The target is a malate dehydrogenase from an unclassified Sulfurimonas, or possibly one domain of it. The site considered here consists mostly of strands, with a loop and a helix also contributing.

Target sequence: MAAKKPIIDFSNKSISYKEKNCVHQVLRLHPQQMTVDINILENGVKKGILKLPFAHLPKEIKKLVKPN

Starting binder, a nanobody: QVQLVESGGGLVQAGGSLRLSCAASGRTISTYAMAWFRQAPGKEREFVAAVSWIGLTDYADSVKGRFTISRDNAKNTVFLQMNSLKPEDTAVYYCAADRKDAYSDYEGLYDYWGQGTQVTVSS

Folding the sequences together gives this model.
């Protein structure tokens, strides 16, 4: 079995974007699945967590989140 | 767009099982994330389970190990298998779909909703 890839924490990098009147704050990348966890804020209030394939992030956000 | 219709609800004794179905029409759901939410009287609607278009799943802690979400894209249908039911599971269960391949425990991100099906678990 291949070794697990470590989760990369972006919560302190202030990476966010707006969609559907909500702020989408990137929290972490899961390189094993290539998904990201995103904190959803509506009017400054945390509403939930969105789980999204990395490939579906906005292009400019993908550049900031790429594993290197 | 997408219409969602839930079925399979009913009255069941504690410890029993039910299988809910969510039939979709209008468009194929093969590239949609699908979710189940539930709402008990006097409570806010709460997340139950979600499945991404590629089969990743997530569950509320209160149902983990007892409920299983699955999808059958050929039948354009999502299922919720509910085992070891408790009176606390009594609620109207709603099917929801997100036209993006993201999935979430936040109900506000889902664009499409069914009418709900009642599940009543007696002690």
């Amino acid at each position: 079995m291949a070794a697990k890839k470590p989760i990369i924490d972006f919560s302190n990098k202030s990476i966010s974007y707006k969609e559907k009147n909500c702020v989408h704050q990137v929290l972490r990348l899961h390189p094993q699945q290539m998904t990201v966890d995103i904190n959803i804020l509506e009017n400054g209030v945390k509403k939930g967590i969105l789980k999204l394939p990395f490939a579906h992030l906005p292009k400019e956000i993908k550049k900031l989140v790429k594993p290197n | 767009q997408v219409q969602l219709v839930e079925s399979g609800g009913g009255l069941v004794q504690a410890g029993g099982s039910l299988r809910l179905s969510c039939a979709a029409s209008g468009r194929t759901i093969s590239t949609y994330a699908m979710a189940w939410f539930r709402q008990a009287p006097g409570k806010e609607r709460e997340f139950v389970a979600a499945v991404s278009w590629i089969g990743l799943t997530d569950y509320a802690d209160s149902v983990k190990g007892r409920f299983t979400i699955s999808r059958d894209n050929a039948k354009n249908t999502v299922f919720l298998q509910m085992n070891s039911l408790k009176p606390e599971d009594t609620a109207v269960y709603y099917c929801a779909a997100d036209r993006k391949d993201a999935y979430s425990d936040y109900e506000g991100l889902y664009d499409y909703w069914g009418q709900g099906t009642q599940v009543t678990v007696s002690s």

Numbering is sequential along each chain. All structures and outcomes here are computed, with no affinity measurements behind them. Each candidate is made from the incumbent, the best design so far, and every mutation is in the binder.

What happens with Asp101 to Leu and Asp111 to Gln, both in CDR3?

Result: Predicted affinity is about the same. Neither version has a reliable pose, so contacts cannot be compared. The starting design remains the incumbent.

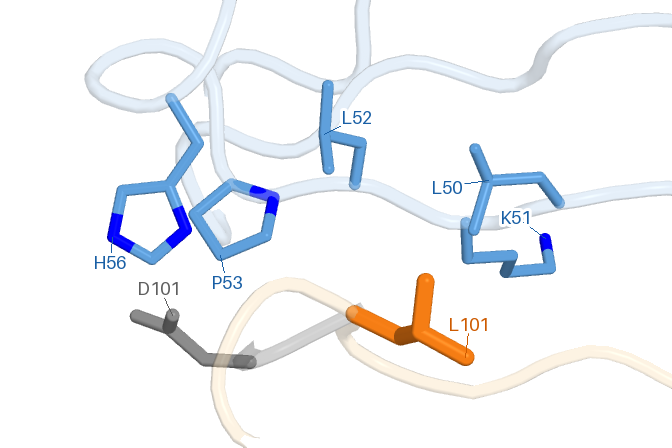
Asp101 to Leu, with the old side chain gray, the new one orange and target residues, including Pro53 and His56, blue. Dashes in these pictures mark polar contacts in a single prediction; the text goes by what most predictions agree on, which may be fewer bonds.

What about Ala102 to Gly with Leu109 to Glu, also in CDR3?

Result: This candidate is predicted to bind far more tightly and becomes the incumbent. A defined pose appears, in which Glu109 hydrogen-bonds to target His24, rests against target Ile40 and bonds through its backbone to target Lys20. Gly102 only brushes target Leu50 through Pro53. Glycine may let the loop fit, but the two contributions cannot be separated.

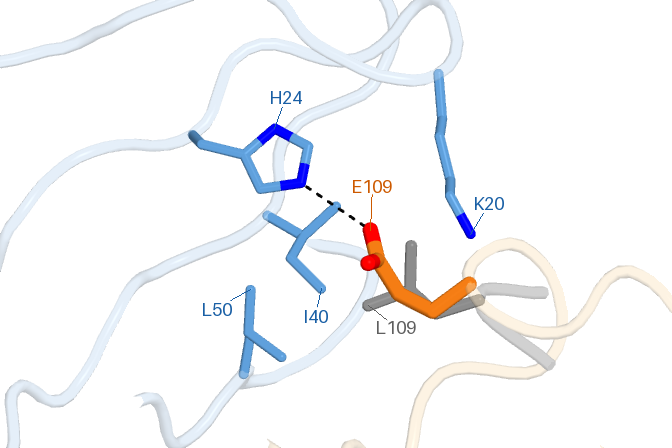
Leu109 to Glu, with target Lys20, His24, Ile40 and Leu50.

How do Trp53 to Ser in CDR2 and Tyr103 to Leu in CDR3 fare?

Result: Computed binding goes up, and both mutations are kept. Binder position 53 gives up a faint contact with target His56. Position 103 stops packing against target Lys51 but retains their backbone-to-backbone hydrogen bond, while binder Lys100 gains a backbone bond to target His56. Both aromatic rings appear dispensable.

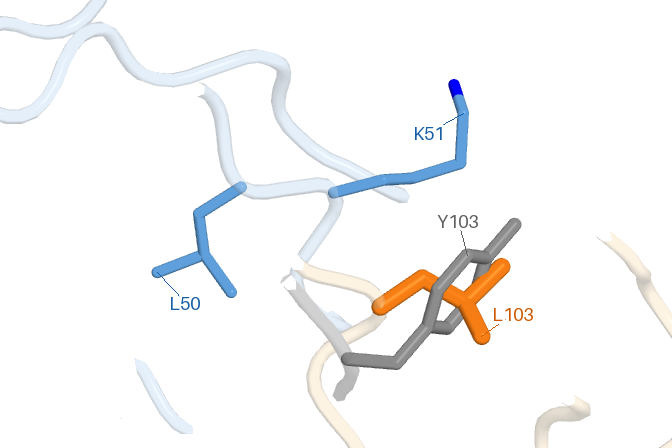
Tyr103 to Leu, with target Leu50 and Lys51.

What follows from Asp105 to Tyr and Asp111 to Gln?

Result: By the model, the candidate is far less likely to bind. Asp105's hydrogen bond to the target Ile49 backbone and Asp111's salt bridge to target Lys20 disappear, along with any dependable pose. Either loss could be responsible.

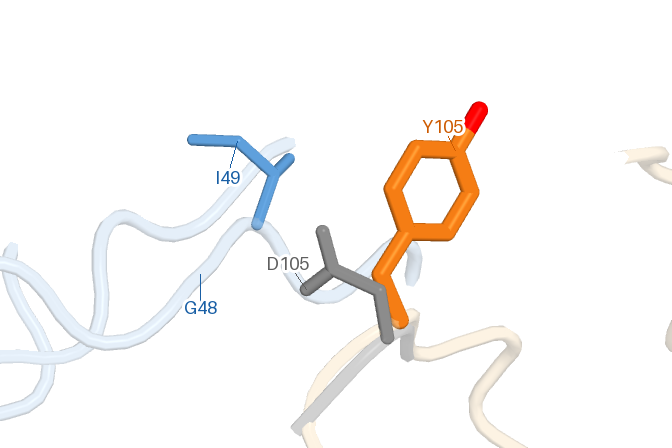
Asp105 to Tyr, with target Gly48 and Ile49.

And Ser104 to Asn with Asp105 to Ser?

Result: Predicted affinity is lower. Asn104 still lies against target Leu50 but lacks serine's hydrogen bond to the target Ile49 backbone. Ser105 bonds to that backbone, and binder Asp58 gains a salt bridge with target Lys51, apparently without making up the difference.

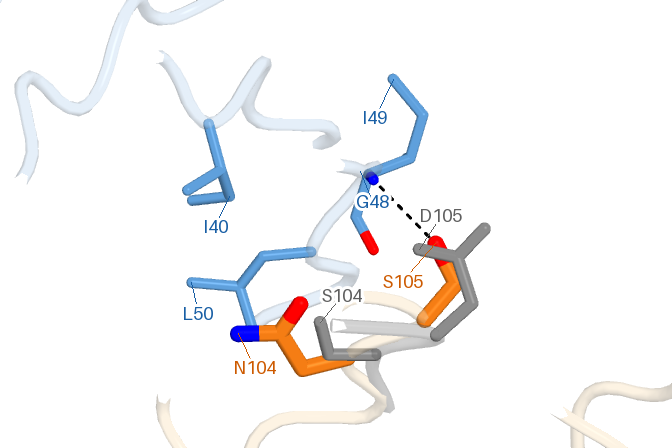
Ser104 to Asn and Asp105 to Ser, with target Ile49 and Leu50.

What do Lys100 to Tyr and Ser104 to Ile do?

Result: Computed binding drops steeply, and the pose becomes uncertain. Tyrosine cannot reproduce Lys100's salt bridge to target Glu19, and isoleucine has no hydroxyl to offer the target Ile49 backbone. Both losses plausibly matter.

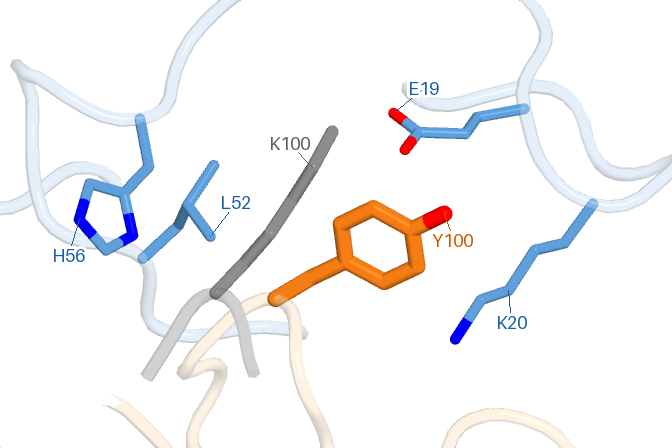
Lys100 to Tyr, with target Glu19, Lys20, Leu52 and His56.

How does Asp98 to Glu with Gly102 to Leu compare?

Result: This is a much poorer predicted binder, with no settled pose. In the incumbent, Asp98 pairs with target Lys20 and Gly102 grazes target Leu50 through Leu52. Glutamate keeps the charge but changes the reach, while leucine may crowd the strand or restrict the loop.

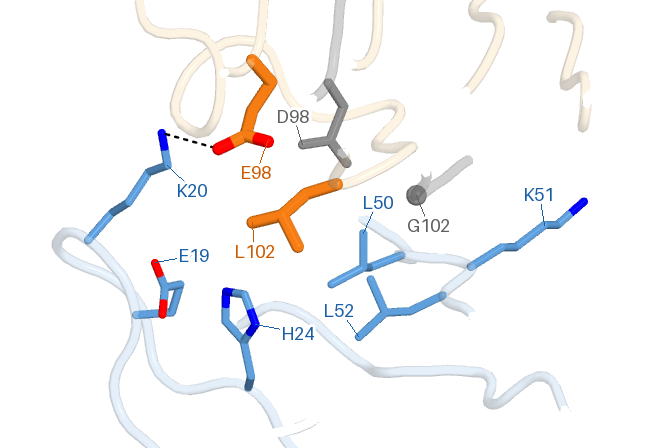
Gly102 to Leu and Asp98 to Glu, with target Lys20, Leu50 and Leu52.

What comes of Asp101 to Met and Tyr106 to Asn?

Result: Predicted binding is far weaker, and the model cannot place the binder reliably. In the incumbent, Asp101 touches target Pro53 and Tyr106 lies across target Cys22, Ile40 and Lys47, a patch probably too broad for asparagine.

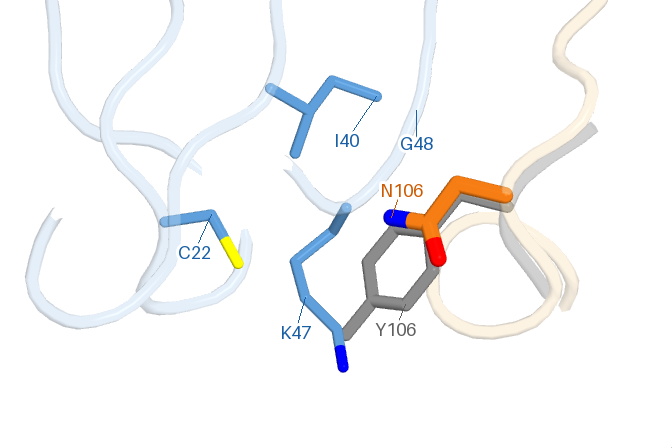
Tyr106 to Asn, with target Cys22, Ile40 and Lys47.

What about Leu56 to Val in CDR2, together with Glu109 to Trp?

Result: Computed binding is essentially unchanged, so the incumbent stays. Val56 loses a marginal contact with target Lys51. Trp109 keeps the backbone bond to target Lys20 and, though no longer hydrogen-bonded to target His24, packs against both residues and target Leu50 and Leu52. Broader packing may offset the lost bond.

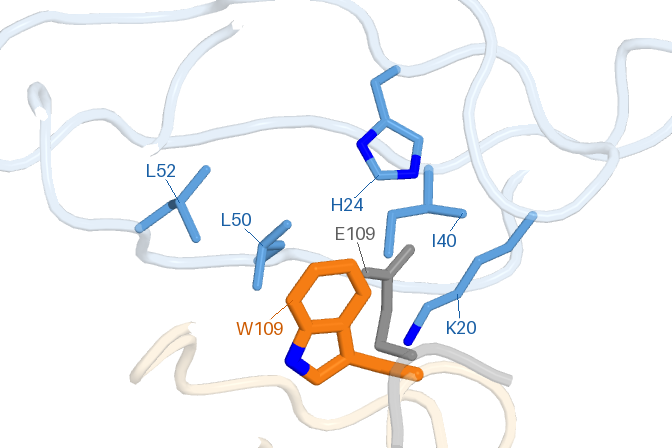
Glu109 to Trp, with target Lys20, His24, Leu50 and Leu52.

How do Ser104 to Ala and Gly108 to Ala affect things?

Result: Predicted affinity is much lower. Ala104 loses the bond to target Ile49 and hardly reaches target Leu50, while Ala108 has no stable contact. Binder Glu109 also loses its bond to target His24 and its packing against target Ile40, suggesting that the loop shifts.

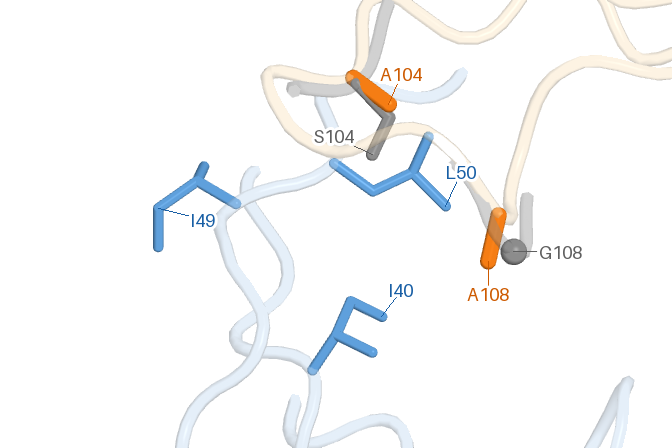
Ser104 to Ala and Gly108 to Ala, with target Ile40, Ile49 and Leu50.

What does Asp98 to Tyr do alone?

Result: The candidate is a better predicted binder and becomes the incumbent. A salt bridge to target Lys20 gives way to packing against target Leu50 and Leu52. Covering these nonpolar side chains with a ring seems worth more than the charge pair, even though binder Lys100 also loses its backbone bond to target His56.

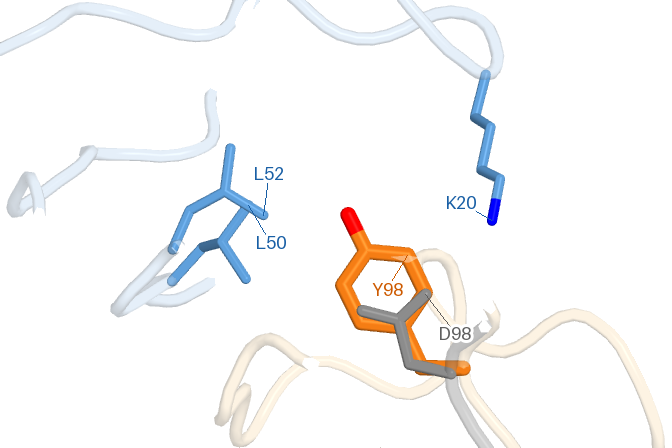
Asp98 to Tyr, with target Lys20, Leu50 and Leu52.

And Asp111 to Glu alone?

Result: Computed binding goes down sharply. Glu111 fails to keep the salt bridge to target Lys20, and binder Tyr98 comes away from target Leu50 and Leu52. Since the charge is the same, side-chain length appears critical here.

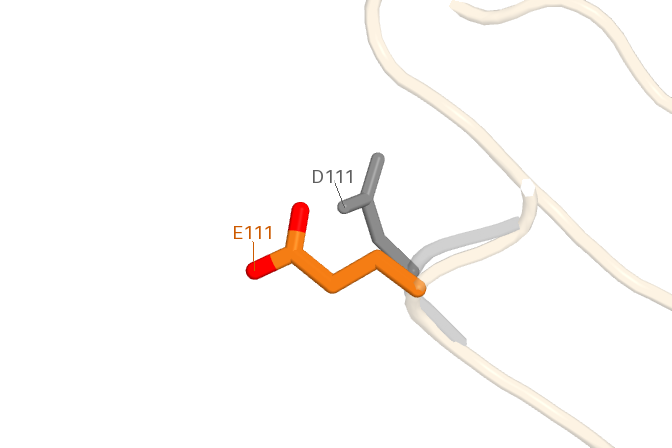
Asp111 to Glu, with the old binder laid onto the new pose and no target residue near enough to draw.

What follows from Gly102 to Arg and Asp105 to Gly?

Result: The candidate is predicted to bind far more weakly. Arg102 pairs with target Glu19 and covers target Leu50 and Leu52, but binder Tyr98 loses those leucines, so arginine may displace it. Gly105 can bond to target Ile49 only through its backbone.

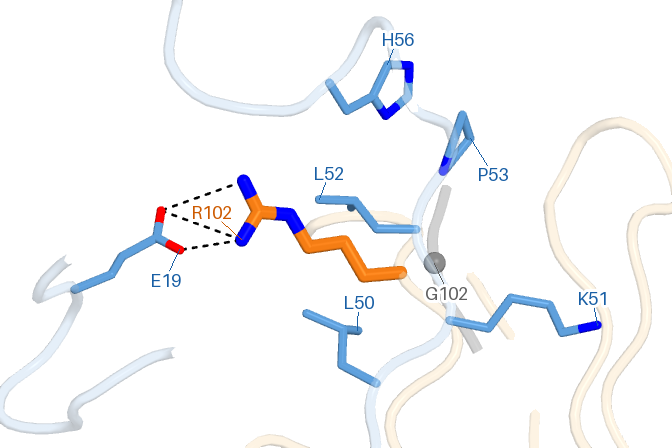
Gly102 to Arg, with target Glu19, Leu50 and Leu52.

How do Leu103 to Ile and Glu109 to Phe fare?

Result: Predicted affinity falls a long way. Ile103 keeps the backbone bond to target Lys51, but Phe109 contacts only target Leu50, losing the bonds to target Lys20 and His24. Tryptophan preserves the Lys20 bond and packs more widely, which may explain why it is tolerated, though Ile103 could also contribute here.

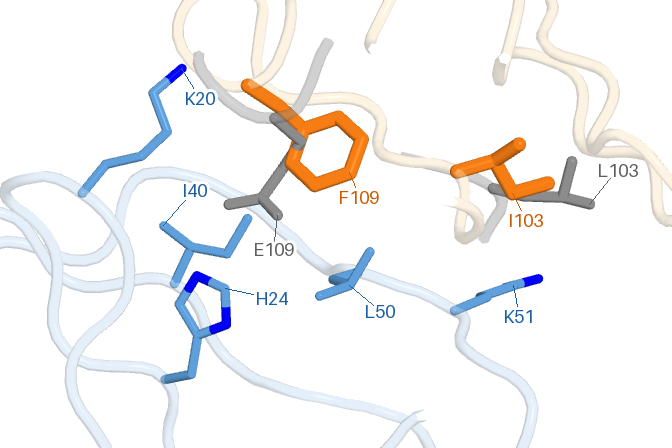
Glu109 to Phe and Leu103 to Ile, with target His24, Leu50 and Lys51.

What about Ser104 to Tyr with Asp111 to Gln?

Result: The model finds binding much less likely and yields no trustworthy pose. A bulky ring replaces the serine that bonds to target Ile49, and neutral glutamine cannot form a salt bridge with target Lys20. Either change might suffice.

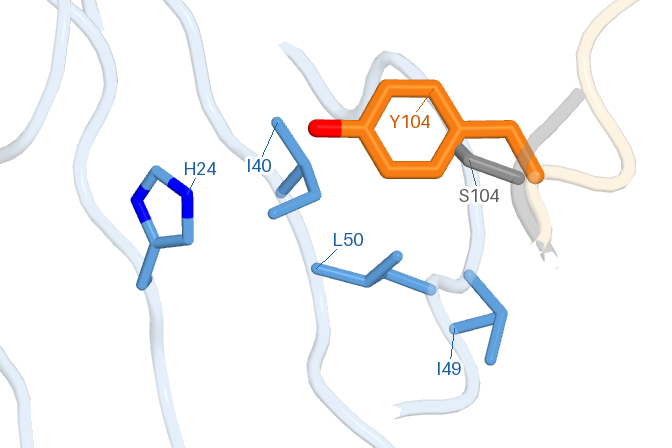
Ser104 to Tyr, with target His24, Ile40, Ile49 and Leu50.

What happens with Lys100 to Asp and Tyr106 to Asn?

Result: This is a far poorer predicted binder. Asp100 puts a negative charge beside target Glu19, presumably turning attraction into repulsion. Asn106 still touches target Lys47 but no longer reaches target Cys22 or Ile40.

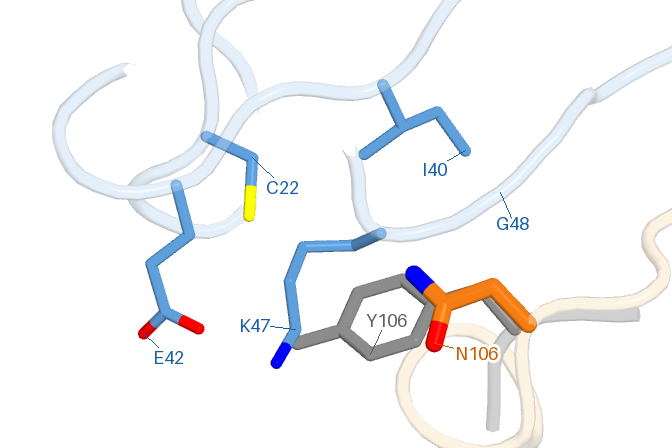
Tyr106 to Asn, with target Cys22, Ile40, Glu42 and Lys47.

And Lys100 to Arg with Tyr106 to Arg?

Result: Computed binding goes down. Arg100 keeps the salt bridge to target Glu19 and hydrogen-bonds to target His56, while Arg106 covers the same patch as tyrosine. Apart from binder Tyr98 leaving target Leu52, the contacts offer little explanation.

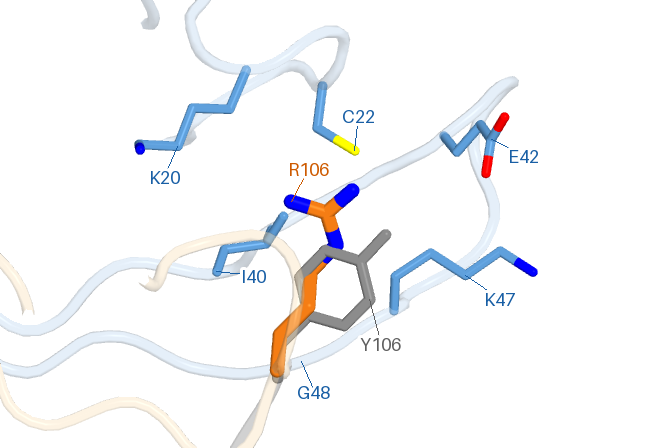
Tyr106 to Arg, with target Cys22, Ile40 and Lys47.

What do Asp101 to Ser and Tyr110 to Glu bring?

Result: Predicted binding is much weaker, with no reliable pose. Asp101 only grazes target Pro53, as Tyr110 does target Lys20, so direct contacts do not explain the drop. One or both may support the loop's shape.

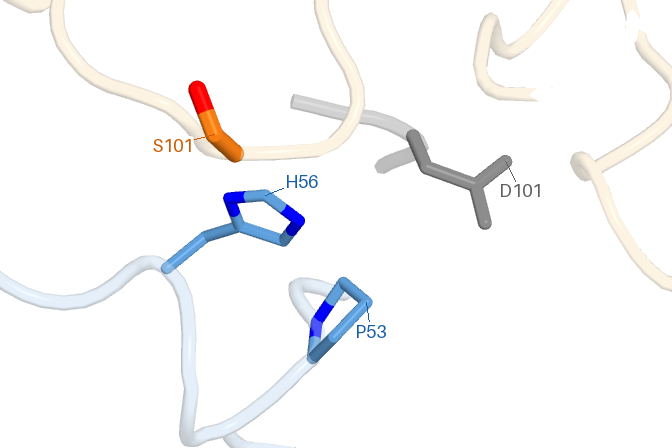
Asp101 to Ser, laid onto the earlier design's pose, with target Pro53 and His56.

How does Asp101 to Ile with Tyr106 to Trp compare?

Result: Predicted affinity is far lower. Ile101 packs against target Pro53 and His56, and Trp106 retains tyrosine's partners. However, binder Tyr98 leaves target Leu50 and Leu52, and binder Lys100 leaves target His56, so the added bulk may unsettle contacts elsewhere.

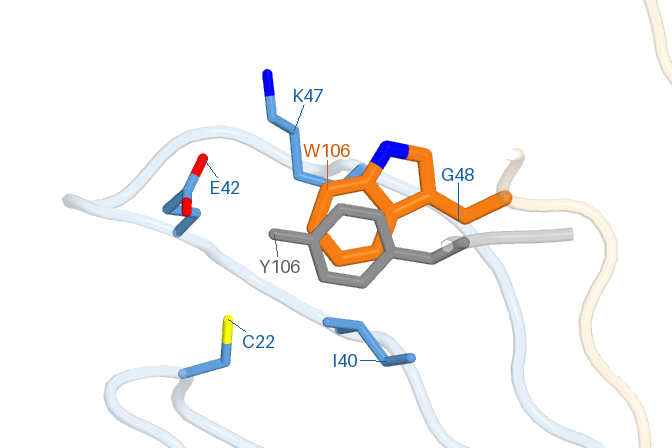
Tyr106 to Trp, with target Cys22, Ile40 and Lys47.

The best design overall carries Trp53 to Ser, Asp98 to Tyr, Ala102 to Gly, Tyr103 to Leu and Leu109 to Glu. It is a far better predicted binder than the start, with a confidently modelled interface.

Final sequence: QVQLVESGGGLVQAGGSLRLSCAASGRTISTYAMAWFRQAPGKEREFVAAVSSIGLTDYADSVKGRFTISRDNAKNTVFLQMNSLKPEDTAVYYCAAYRKDGLSDYEGEYDYWGQGTQVTVSS

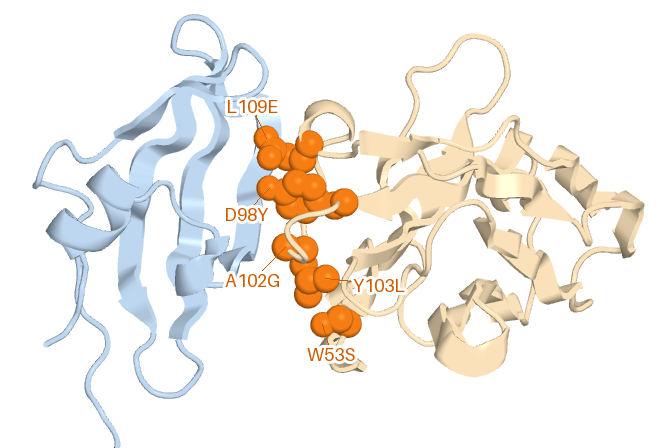
The final complex, with the target pale blue, the binder pale orange and side chains that differ from the start as orange spheres.

What does this target want from a binder?

The predictions favor an interface carried by CDR3. Binder position 103 bonds through its backbone to target Lys51, while short polar side chains, Ser104 and Asp105, hold the target Ile49 backbone. Tyrosine is favored at 98, over target Leu50 and Leu52, and at 106, over target Cys22, Ile40 and Lys47. Binder Lys100 and Asp111 complement the charges of target Glu19 and Lys20. Position 109 accepts glutamate or tryptophan, both of which engage target His24 and keep a backbone bond to target Lys20.

The predictions disfavor lengthening Asp111. On the less direct evidence of paired mutations, they also argue against bulk at Gly102, a negative charge at 100 and replacing Ser104 or Tyr106. New contacts do not raise predicted affinity in any candidate where Tyr98 loses hold of the target's leucines.